The target is a cysteine methyltransferase from Halomonadaceae.

Target sequence: MRAQLREQVTTIIARIPSGRVTTYGRIAKMTEGATARSVGAVLRTLPAGHQLPWYRVVAAGGRLADHEGAVEQRQQLAAEGIMFDERGRIPSHYFWPD

Starting nanobody, numbered sequentially along its chain: EVQLVESGGGLVQPGGSLRLSCAASGFTFSKSLMSWVRQAPGKGLEWVAVILGDGEFIDYVDSVKGRFTISRDNAKKSLYLQMNSLRAEDTAVYYCARHFGDFFPFGIDYLVRGQGTLVTVSS

In silico complex, binder last:
């Protein structure tokens, strides 16, 4: 039986190293049939108390969310040693994989 | 103003079926990530089912897989939950929920929901 998309997405997110990030689109490319939007849907339906490093998933170009939740995401990434550029974006050398 | 109005709840025997409906207004329904969530008496809120767009992504909590079917009619701005093979543990207030932000990475905490519709499954 093929792993469900949710399970594929959560497995990939769990493997993102500390101090590194990836995008919704890159995660989708590692799955069998996800899109950036469906990856986002998985993240938004995780149960309360999950332990996944959700904050290591960013938008294309290293952009954080423009919403109130971006404060927590930025704080978590900074605590892992990520240094944002002048526009508040994540430089490409932090992107995983390679 | 965002409005979500649930209907279709009621009392049903174990093994029975119900169909829940949700009428939505005040936002672009056809592009929204929509869910059904539920709250059993004395319990926290539990995500039940999710649907994106015209159905390109659908998923369920394990306890309802094979018994519940989420669907939507974007022209009517309506969300549905067909509930079959109901069990006593399905007793809860069911809420139609809209998820905030298309790329916001948080889970269930970022929802707007309606007033709910009570489903009671009892002998």
């Amino acid at each position: 039986m093929r792993a469900q998309l949710r399970e594929q997405v959560t497995t990939i997110i769990a493997r993102i190293p500390s101090g590194r990030v990836t995008t919704y689109g890159r995660i989708a490319k590692m799955t069998e049939g996800a899109t950036a939007r469906s990856v986002g849907a998985v993240l938004r339906t995780l149960p309360a108390g999950h332990q996944l490093p959700w904050y290591r998933v960013v938008a294309a170009g290293g952009r954080l969310a423009d919403h109130e939740g971006a404060v927590e995401q930025r704080q978590q990434l900074a605590a892992e040693g990520i240094m944002f550029d002048e526009r508040g974006r994540i430089p490409s050398h932090y992107f995983w994989p390679d | 103003e965002v409005q979500l109005v649930e209907s279709g709840g009621g009392l049903v025997q174990p093994g029975g079926s119900l169909r829940l409906s949700c009428a939505a207004s005040g936002f672009t329904f056809s592009k929204s990530l929509m869910s059904w969530v539920r709250q059993a008496p004395g319990k926290g809120l539990e995500w039940v089912a999710v649907i994106l767009g015209d159905g390109e992504f659908i998923d369920y909590v394990d306890s309802v897989k094979g018994r519940f079917t989420i669907s939507r009619d974007n022209a009517k701005k309506s969300l549905y939950l067909q509930m079959n093979s109901l069990r006593a543990e399905d007793t809860a207030v069911y809420y139609c929920a809209r998820h905030f932000g298309d790329f916001f990475p948080f889970g269930i905490d970022y929802l707007v929901r309606g007033q709910g519709t009570l489903v009671t499954v009892s002998s």

All structures and binding outcomes here are computed, and none has been checked by experiment.

## Candidate 1: position 52

Is Leu52 to Glu, in the binder's CDR2, favourable or unfavourable for binding?

Prediction: Unfavourable. Leu52 rests against target Arg37 and Ser38, and with glutamate the model finds no reliable binding arrangement. An acid might seem a natural partner for arginine, but leucine's nonpolar packing appears to matter more here. The starting nanobody remains the working design.

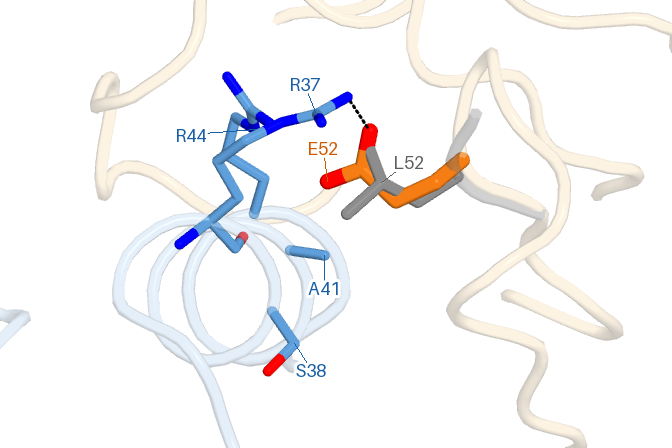
Leu52 to Glu beside target Arg37, Ser38, Ala41 and Arg44, with the old side chain gray, the new one orange and target residues blue. Throughout, dashed lines are the polar contacts of just the one model drawn; only those that persist from model to model count as bonds in the text.

## Candidate 2: positions 102 and 104

Is there any binding benefit from Asp102 to Gly together with Phe104 to Arg, both in CDR3?

Prediction: None, the pair is a liability. Asp102 forms a salt bridge with target Arg37 and a backbone hydrogen bond to target Arg44, while Phe104 lies against target His67. The candidate cannot be placed with confidence and is dropped. Either substitution could be responsible.

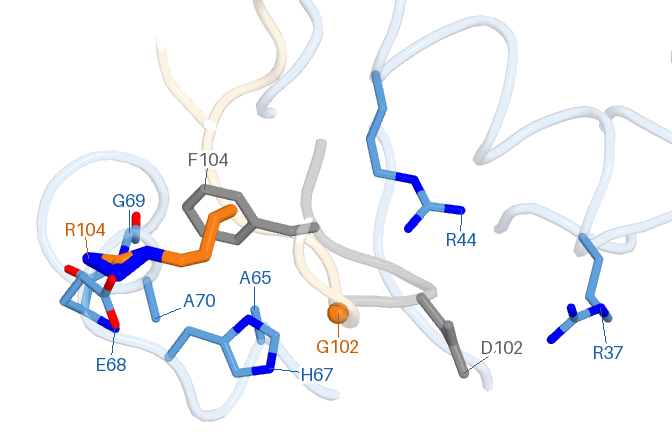
Asp102 to Gly and Phe104 to Arg, laid onto the earlier pose near target Arg37, Arg44 and His67.

## Candidate 3: position 105

Does Pro105 to Asp, in CDR3, make this nanobody a better binder?

Prediction: No, a worse one. Pro105 sits against target Trp54, and no dependable complex emerges with aspartate. A small charged group is probably a poor replacement for a rigid, nonpolar ring next to tryptophan. Proline stays.

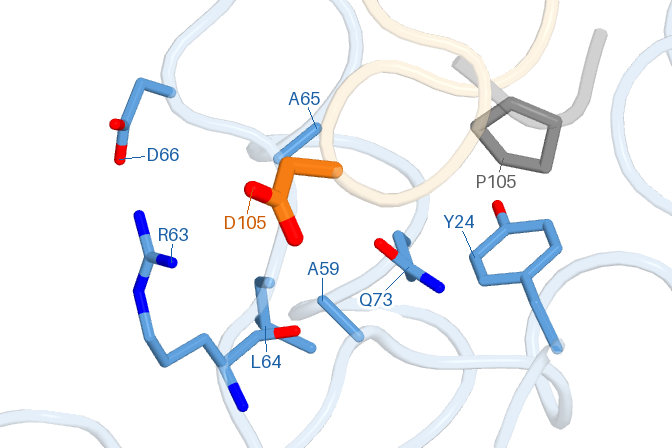
Pro105 to Asp, laid onto the earlier pose near target Tyr24, Arg63, Ala65 and Asp66.

## Candidate 4: position 59

Is the Asp59 to Gln candidate better, worse or the same as the working design for binding the target?

Prediction: Worse. This CDR2 aspartate makes a salt bridge with target Arg6. Glutamine can form hydrogen bonds but has no charge, which may be why the binder's placement becomes uncertain. Asp59 is retained.

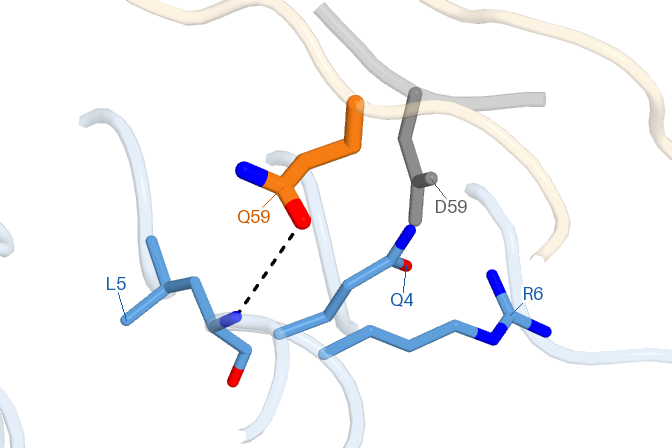
Asp59 to Gln beside target Gln4, Leu5 and Arg6.

## Candidate 5: position 105

Will Pro105 to Tyr let the binder engage the target more strongly?

Prediction: No, less strongly. Tyrosine could in principle take over proline's contact with target Trp54, yet it yields no convincing complex. Since aspartate also fares worse, proline's compact shape or its restraint on the backbone probably matters. The working design keeps it.

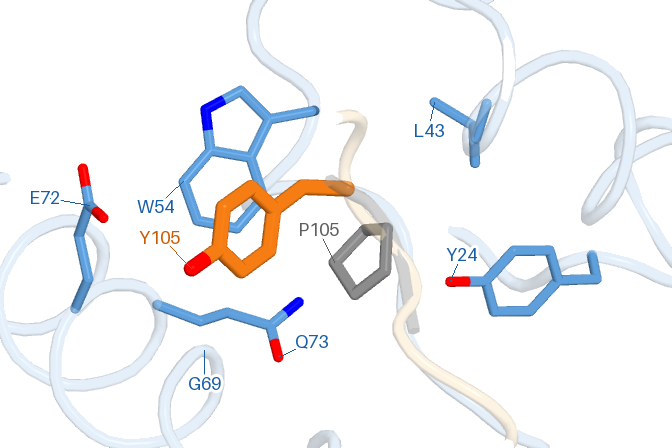
Pro105 to Tyr among target Tyr24, Leu43, Trp54 and Glu72.

## Candidate 6: position 102

What happens to binding when the binder carries Asp102 to Glu?

Prediction: Binding probably stays level. Aspartate's salt bridge to target Arg37 and backbone hydrogen bond to target Arg44 give way to a glancing contact with Arg44. Binder Lys65 also loses its hydrogen bond to target Gln4. These losses do not explain the level result, and Asp102 stays in the working design.

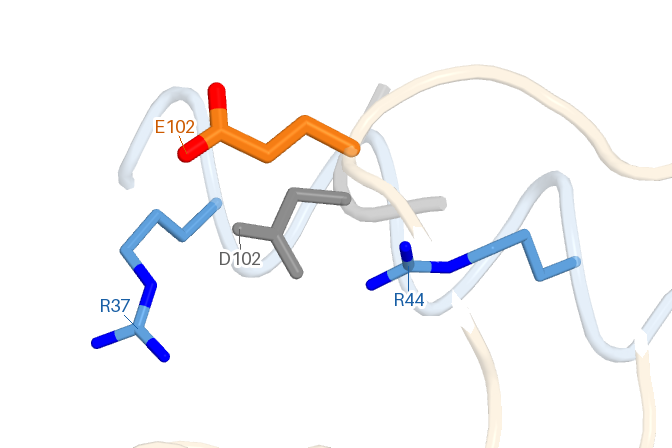
Asp102 to Glu beside target Arg37 and Arg44.

## Candidate 7: position 107

Is Gly107 to Asp, in CDR3, favourable or unfavourable for binding?

Prediction: Unfavourable. Gly107 only grazes the target from Leu43 to Leu46, and aspartate leaves the binding mode unresolved. There may be little room for a charged side chain, or the loop may need a backbone shape that glycine adopts easily. Glycine stays.

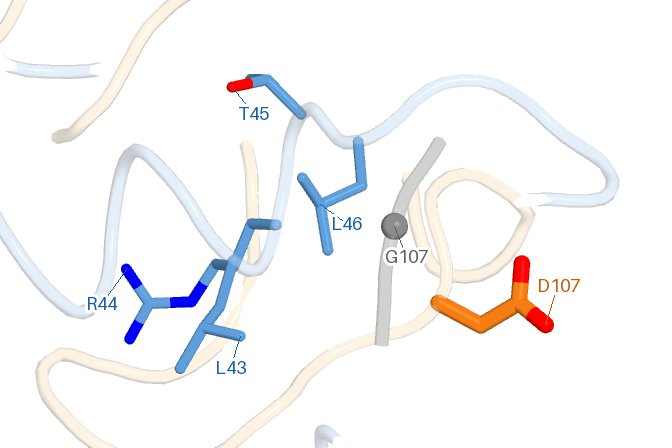
Gly107 to Asp alongside target Leu43, Arg44, Thr45 and Leu46.

## Candidate 8: position 106

Does Phe106 to Arg, in CDR3, bring any binding benefit?

Prediction: Yes, a benefit is expected. Phenylalanine contacts target Trp54, Gly69 and Glu72. Arginine still lies against Trp54 and forms a salt bridge with Glu72, so it seems to suit both the aromatic and the acidic parts of this patch. Arg106 enters the working design.

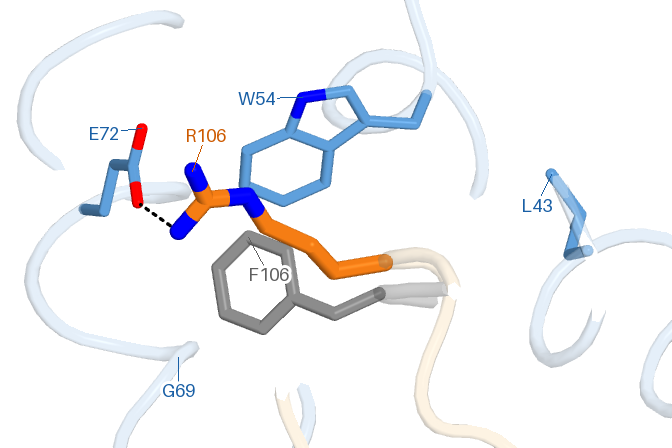
Phe106 to Arg with target Leu43, Trp54, Gly69 and Glu72.

## Candidate 9: positions 52 and 104

Do Leu52 to Pro and Phe104 to Ser together make a better binder?

Prediction: No, a far worse one. In the working design, Leu52 touches target Arg37, and Phe104 touches target Arg44, His67 and Gly69. The candidate has no trustworthy fit and is set aside. Proline may distort CDR2 and serine gives up aromatic surface, but their effects cannot be separated.

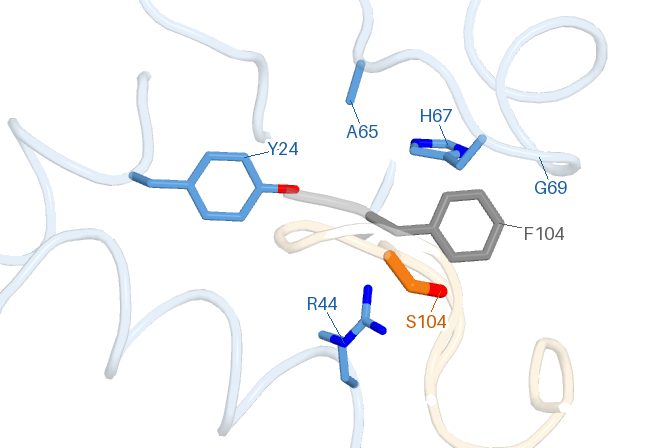
Phe104 to Ser near target Tyr24, Arg44, His67 and Gly69.

## Candidate 10: positions 50 and 109

With Val50 to Ile and Asp109 to Pro, is binding better, worse or the same as in the working design?

Prediction: Far worse. Val50 in CDR2 meets target Thr45, while Asp109 in CDR3 only brushes target Ala48. No reliable complex is available to show what changes. Isoleucine could crowd its site, or proline could bend CDR3 out of shape. Neither is kept.

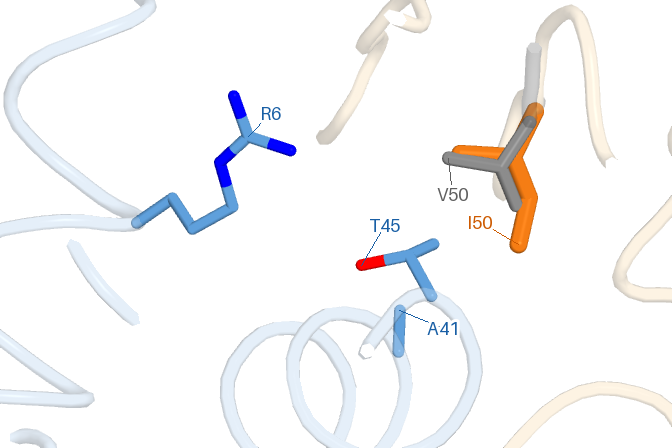
Val50 to Ile near target Arg6, Ala41 and Thr45.

## Candidate 11: position 102

With Arg106 now in the binder, will Asp102 to Glu let it engage the target more strongly?

Prediction: Yes, more strongly. In this background, Asp102 has its backbone hydrogen bond to target Arg44 but no salt bridge. Glutamate keeps that bond and both leans on target Arg37 and pairs with its charge. Binder Ile108 also gains contact with target Pro47. The same substitution looks neutral in candidate 6, so the extra reach apparently helps only in some loop settings. Glu102 is carried forward.

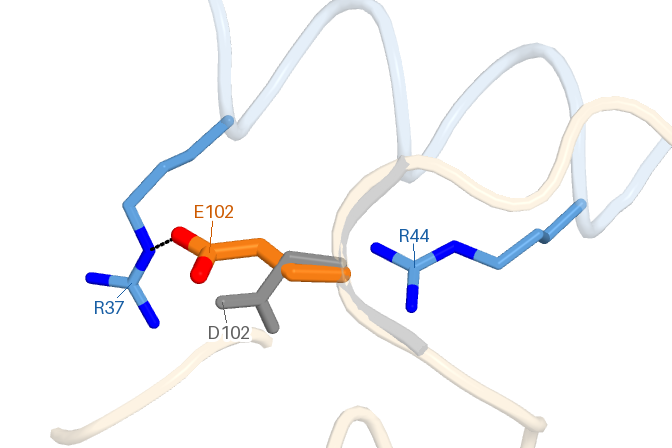
Asp102 to Glu with target Arg37 and Arg44.

## Candidate 12: position 104

How does binding respond when the binder carries Phe104 to Gly?

Prediction: Binding probably deteriorates. The ring's contacts with target Arg44 and His67 are exchanged for a backbone hydrogen bond to target Tyr24, and binder Phe103 leaves target Ala36. Binder Glu102 gains a backbone hydrogen bond to target Asp66, and binder Phe103 and Tyr110 pick up target His67, but this seemingly does not repay the lost packing. Phe104 stays.

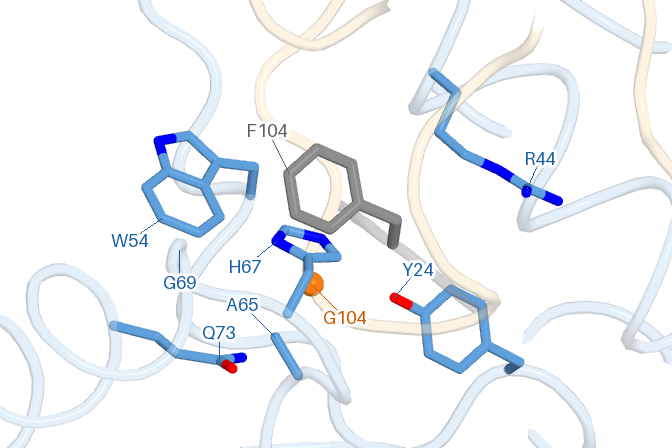
Phe104 to Gly among target Tyr24, Arg44, Trp54 and His67.

## Candidate 13: position 106

Is Arg106 to Pro favourable or unfavourable for binding?

Prediction: Unfavourable. Proline nestles among target Leu43, Arg44, Leu46, His50 and Trp54, but forfeits the salt bridge to target Glu72. Binder His99 loses a hydrogen bond to the backbone of target Arg44, and binder Ile108 loses its hold on target Leu46 and Pro47. These losses likely outweigh the new packing and a backbone hydrogen bond from binder Lys31 to target Arg37. Arg106 stays.

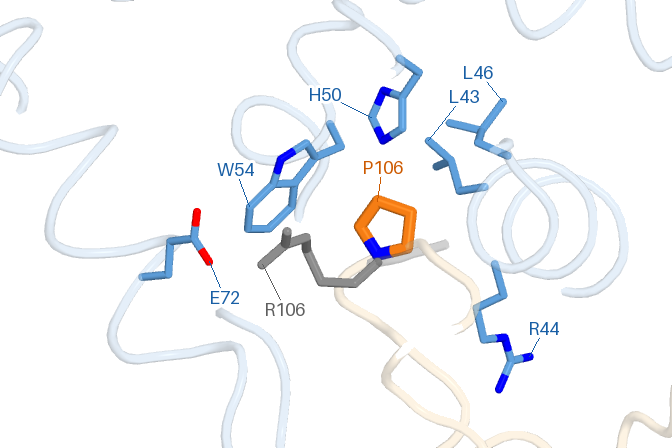
Arg106 to Pro with target Leu43, Arg44, Leu46, His50, Trp54 and Glu72.

## Candidate 14: position 33

Is there any binding benefit from Leu33 to Lys, in CDR1?

Prediction: None, it is a severe liability. Leu33 lies against target Ala41 and Arg44, and with lysine the model cannot settle on a complex. Repulsion between the new positive charge and Arg44 is a plausible cause. The substitution is dropped.

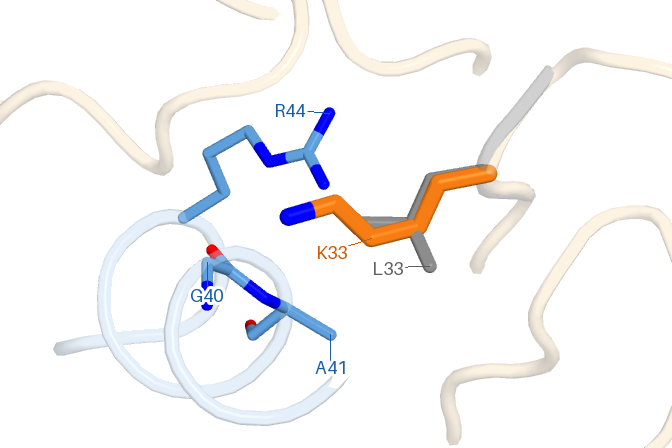
Leu33 to Lys, laid onto the earlier pose near target Gly40, Ala41 and Arg44.

## Candidate 15: positions 104 and 106

Does combining Phe104 to Gly with Arg106 to Pro make a better binder?

Prediction: Yes, it does. Gly104 trades the ring's packing for a backbone hydrogen bond to target Tyr24. Pro106 gives up the salt bridge to target Glu72 and fits against target Leu43, Arg44, Leu46 and Trp54. Binder Lys31, His99 and Ile108 change contacts as in candidate 13, but now binder Leu52 also reaches target Ser38, and binder Phe100 reaches target His67.

Each substitution alone is predicted to harm this same working design, so the gain belongs to the pair. Perhaps glycine's flexibility lets the loop accommodate a second proline. Both are carried forward.

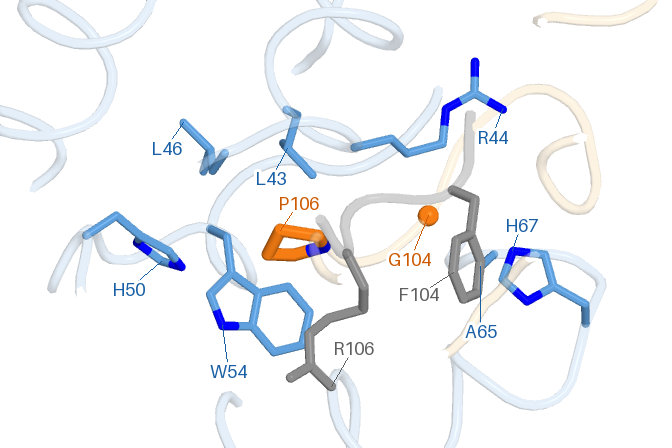
Phe104 to Gly and Arg106 to Pro near target Leu43, Arg44, Leu46, Trp54 and His67.

## Candidate 16: positions 104 and 106

Is a candidate with Gly104 to Pro and Pro106 to Phe better, worse or the same for binding?

Prediction: Far worse. Pro104 touches target Tyr24 and Ala65, and its backbone bonds to target His67 in place of Tyr24. Phe106 contacts target Trp54, His67 and Gly69 but leaves Leu43, Arg44 and Leu46. Binder Phe100 loses target His67, and binder Pro105 and Tyr110 lose target Gly69, suggesting that the new rings displace useful neighbours. The pair is not kept.

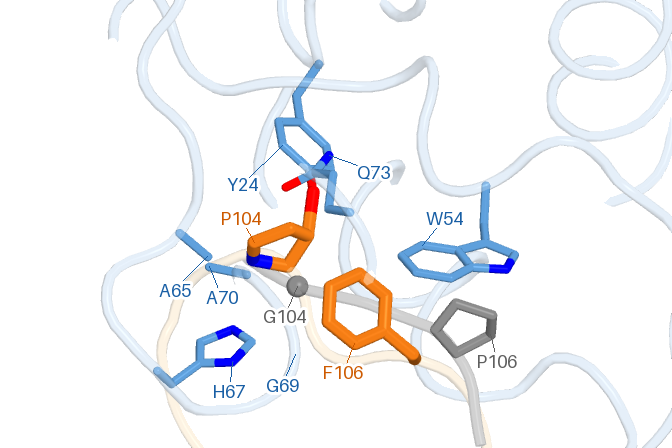
Gly104 to Pro and Pro106 to Phe near target Tyr24, Trp54, Ala65, His67 and Gly69.

## Candidate 17: position 105

Will Pro105 to Gly let the binder hold the target more strongly?

Prediction: No, less strongly. Proline presses against target Trp54, His67 and Gly69, whereas glycine only skims the surface. Binder Pro106 also slips off target Leu43 and Leu46. New backbone hydrogen bonds to target His50, Asp66 and His67 apparently cannot make up for the ring's packing and stiffness. Pro105 stays.

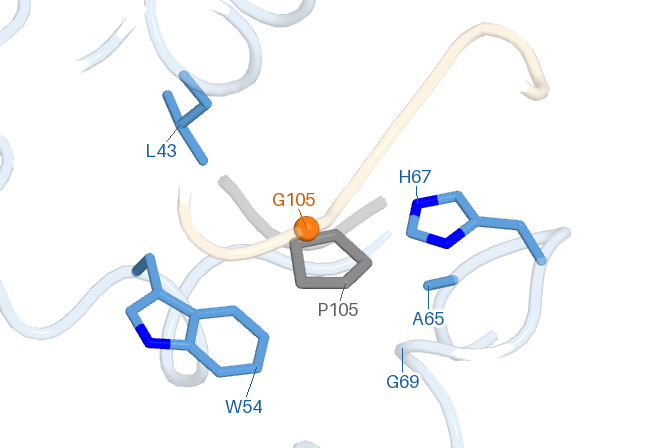
Pro105 to Gly beside target Leu43, Trp54, His67 and Gly69.

## Candidate 18: position 33

What happens to binding when the binder carries Leu33 to Asp?

Prediction: Binding probably improves. Leucine offers only packing against target Ala41 and Arg44. Aspartate stays against Arg44 and forms salt bridges with both it and target Arg37. Binder Asp54 gains a salt bridge to Arg37 and binder His99 a hydrogen bond to Arg44, although binder Lys31 and Phe100 lose backbone bonds to these arginines. Together with the lysine result, this points to a preference for negative charge here. Asp33 joins the working design.

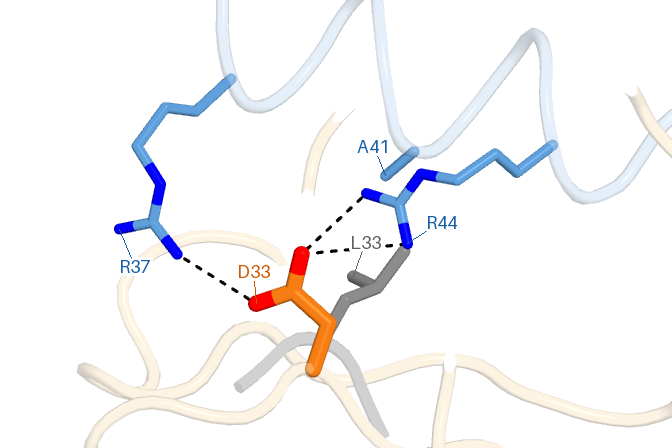
Leu33 to Asp with target Arg37, Ala41 and Arg44.

## Candidate 19: position 110

Is Tyr110 to His, in CDR3, favourable or unfavourable for binding?

Prediction: Strongly unfavourable. Tyrosine spans target His67, Glu68 and Gly69, while the smaller histidine hardly reaches Glu68. Binder Phe100 loses target His67, and binder Gly104 loses its bond to target Tyr24. Binder Gly107 and Ile108 gain backbone bonds to target Leu43 and Arg44, hinting that the loop shifts without tyrosine's support. Tyr110 stays.

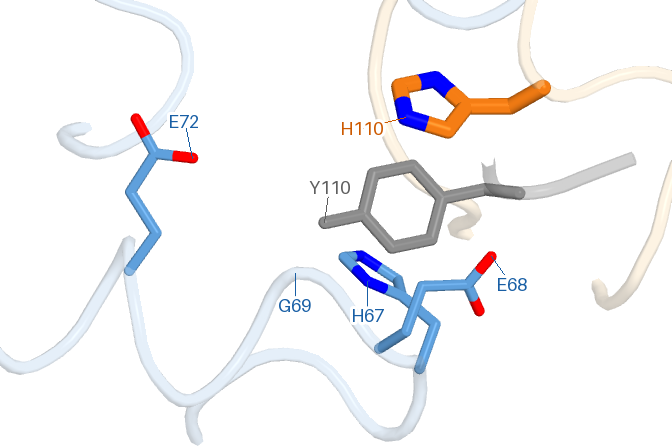
Tyr110 to His near target His67, Glu68, Gly69 and Glu72.

## What does this target want from a binder?

Candidate 18 ranks highest in the series, with a confidently modelled interface, and is predicted to bind far better than the starting nanobody. It differs from the start by Leu33 to Asp, Asp102 to Glu, Phe104 to Gly and Phe106 to Pro.

Final sequence: EVQLVESGGGLVQPGGSLRLSCAASGFTFSKSDMSWVRQAPGKGLEWVAVILGDGEFIDYVDSVKGRFTISRDNAKKSLYLQMNSLRAEDTAVYYCARHFGEFGPPGIDYLVRGQGTLVTVSS

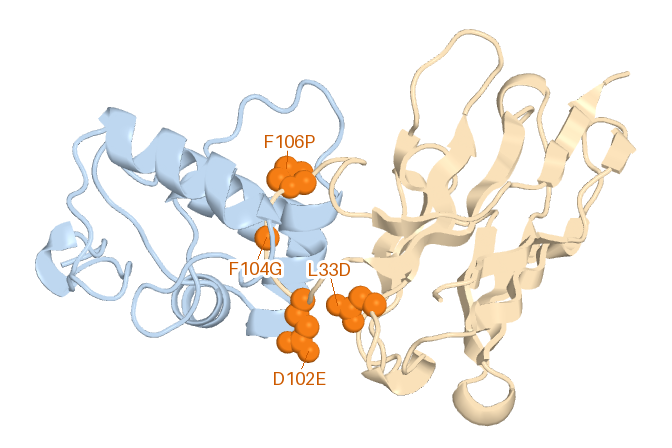
The final complex, with the target pale blue, the binder pale orange and side chains that differ from the start as orange spheres.

The predictions favour acidic side chains facing the target's arginines. Binder Asp33, Asp54 and Glu102 gather around target Arg37, Asp33 also pairs with target Arg44, and binder Asp59 pairs with target Arg6. Placement matters, since binder position 52 does better with leucine than glutamate despite adjoining Arg37. Binder Trp47, Val50 and Phe57 add nonpolar packing along the target helix from Ser38 to Thr45.

In CDR3, the predictions favour Gly104, Pro105 and Pro106 as a unit, with the glycine backbone bonded to target Tyr24 and both prolines against target Trp54. Aromatic binder residues flank it: Phe103 lies on target Tyr24, while Phe100 and Tyr110 cover target His67 and Glu68.

The models argue against positive charge at binder position 33, removing the charge at 59, replacing Pro105, putting aspartate at 107 and shrinking Tyr110 to histidine. They also favour judging neighbouring loop substitutions together, because two that are unfavourable alone can be favourable as a pair.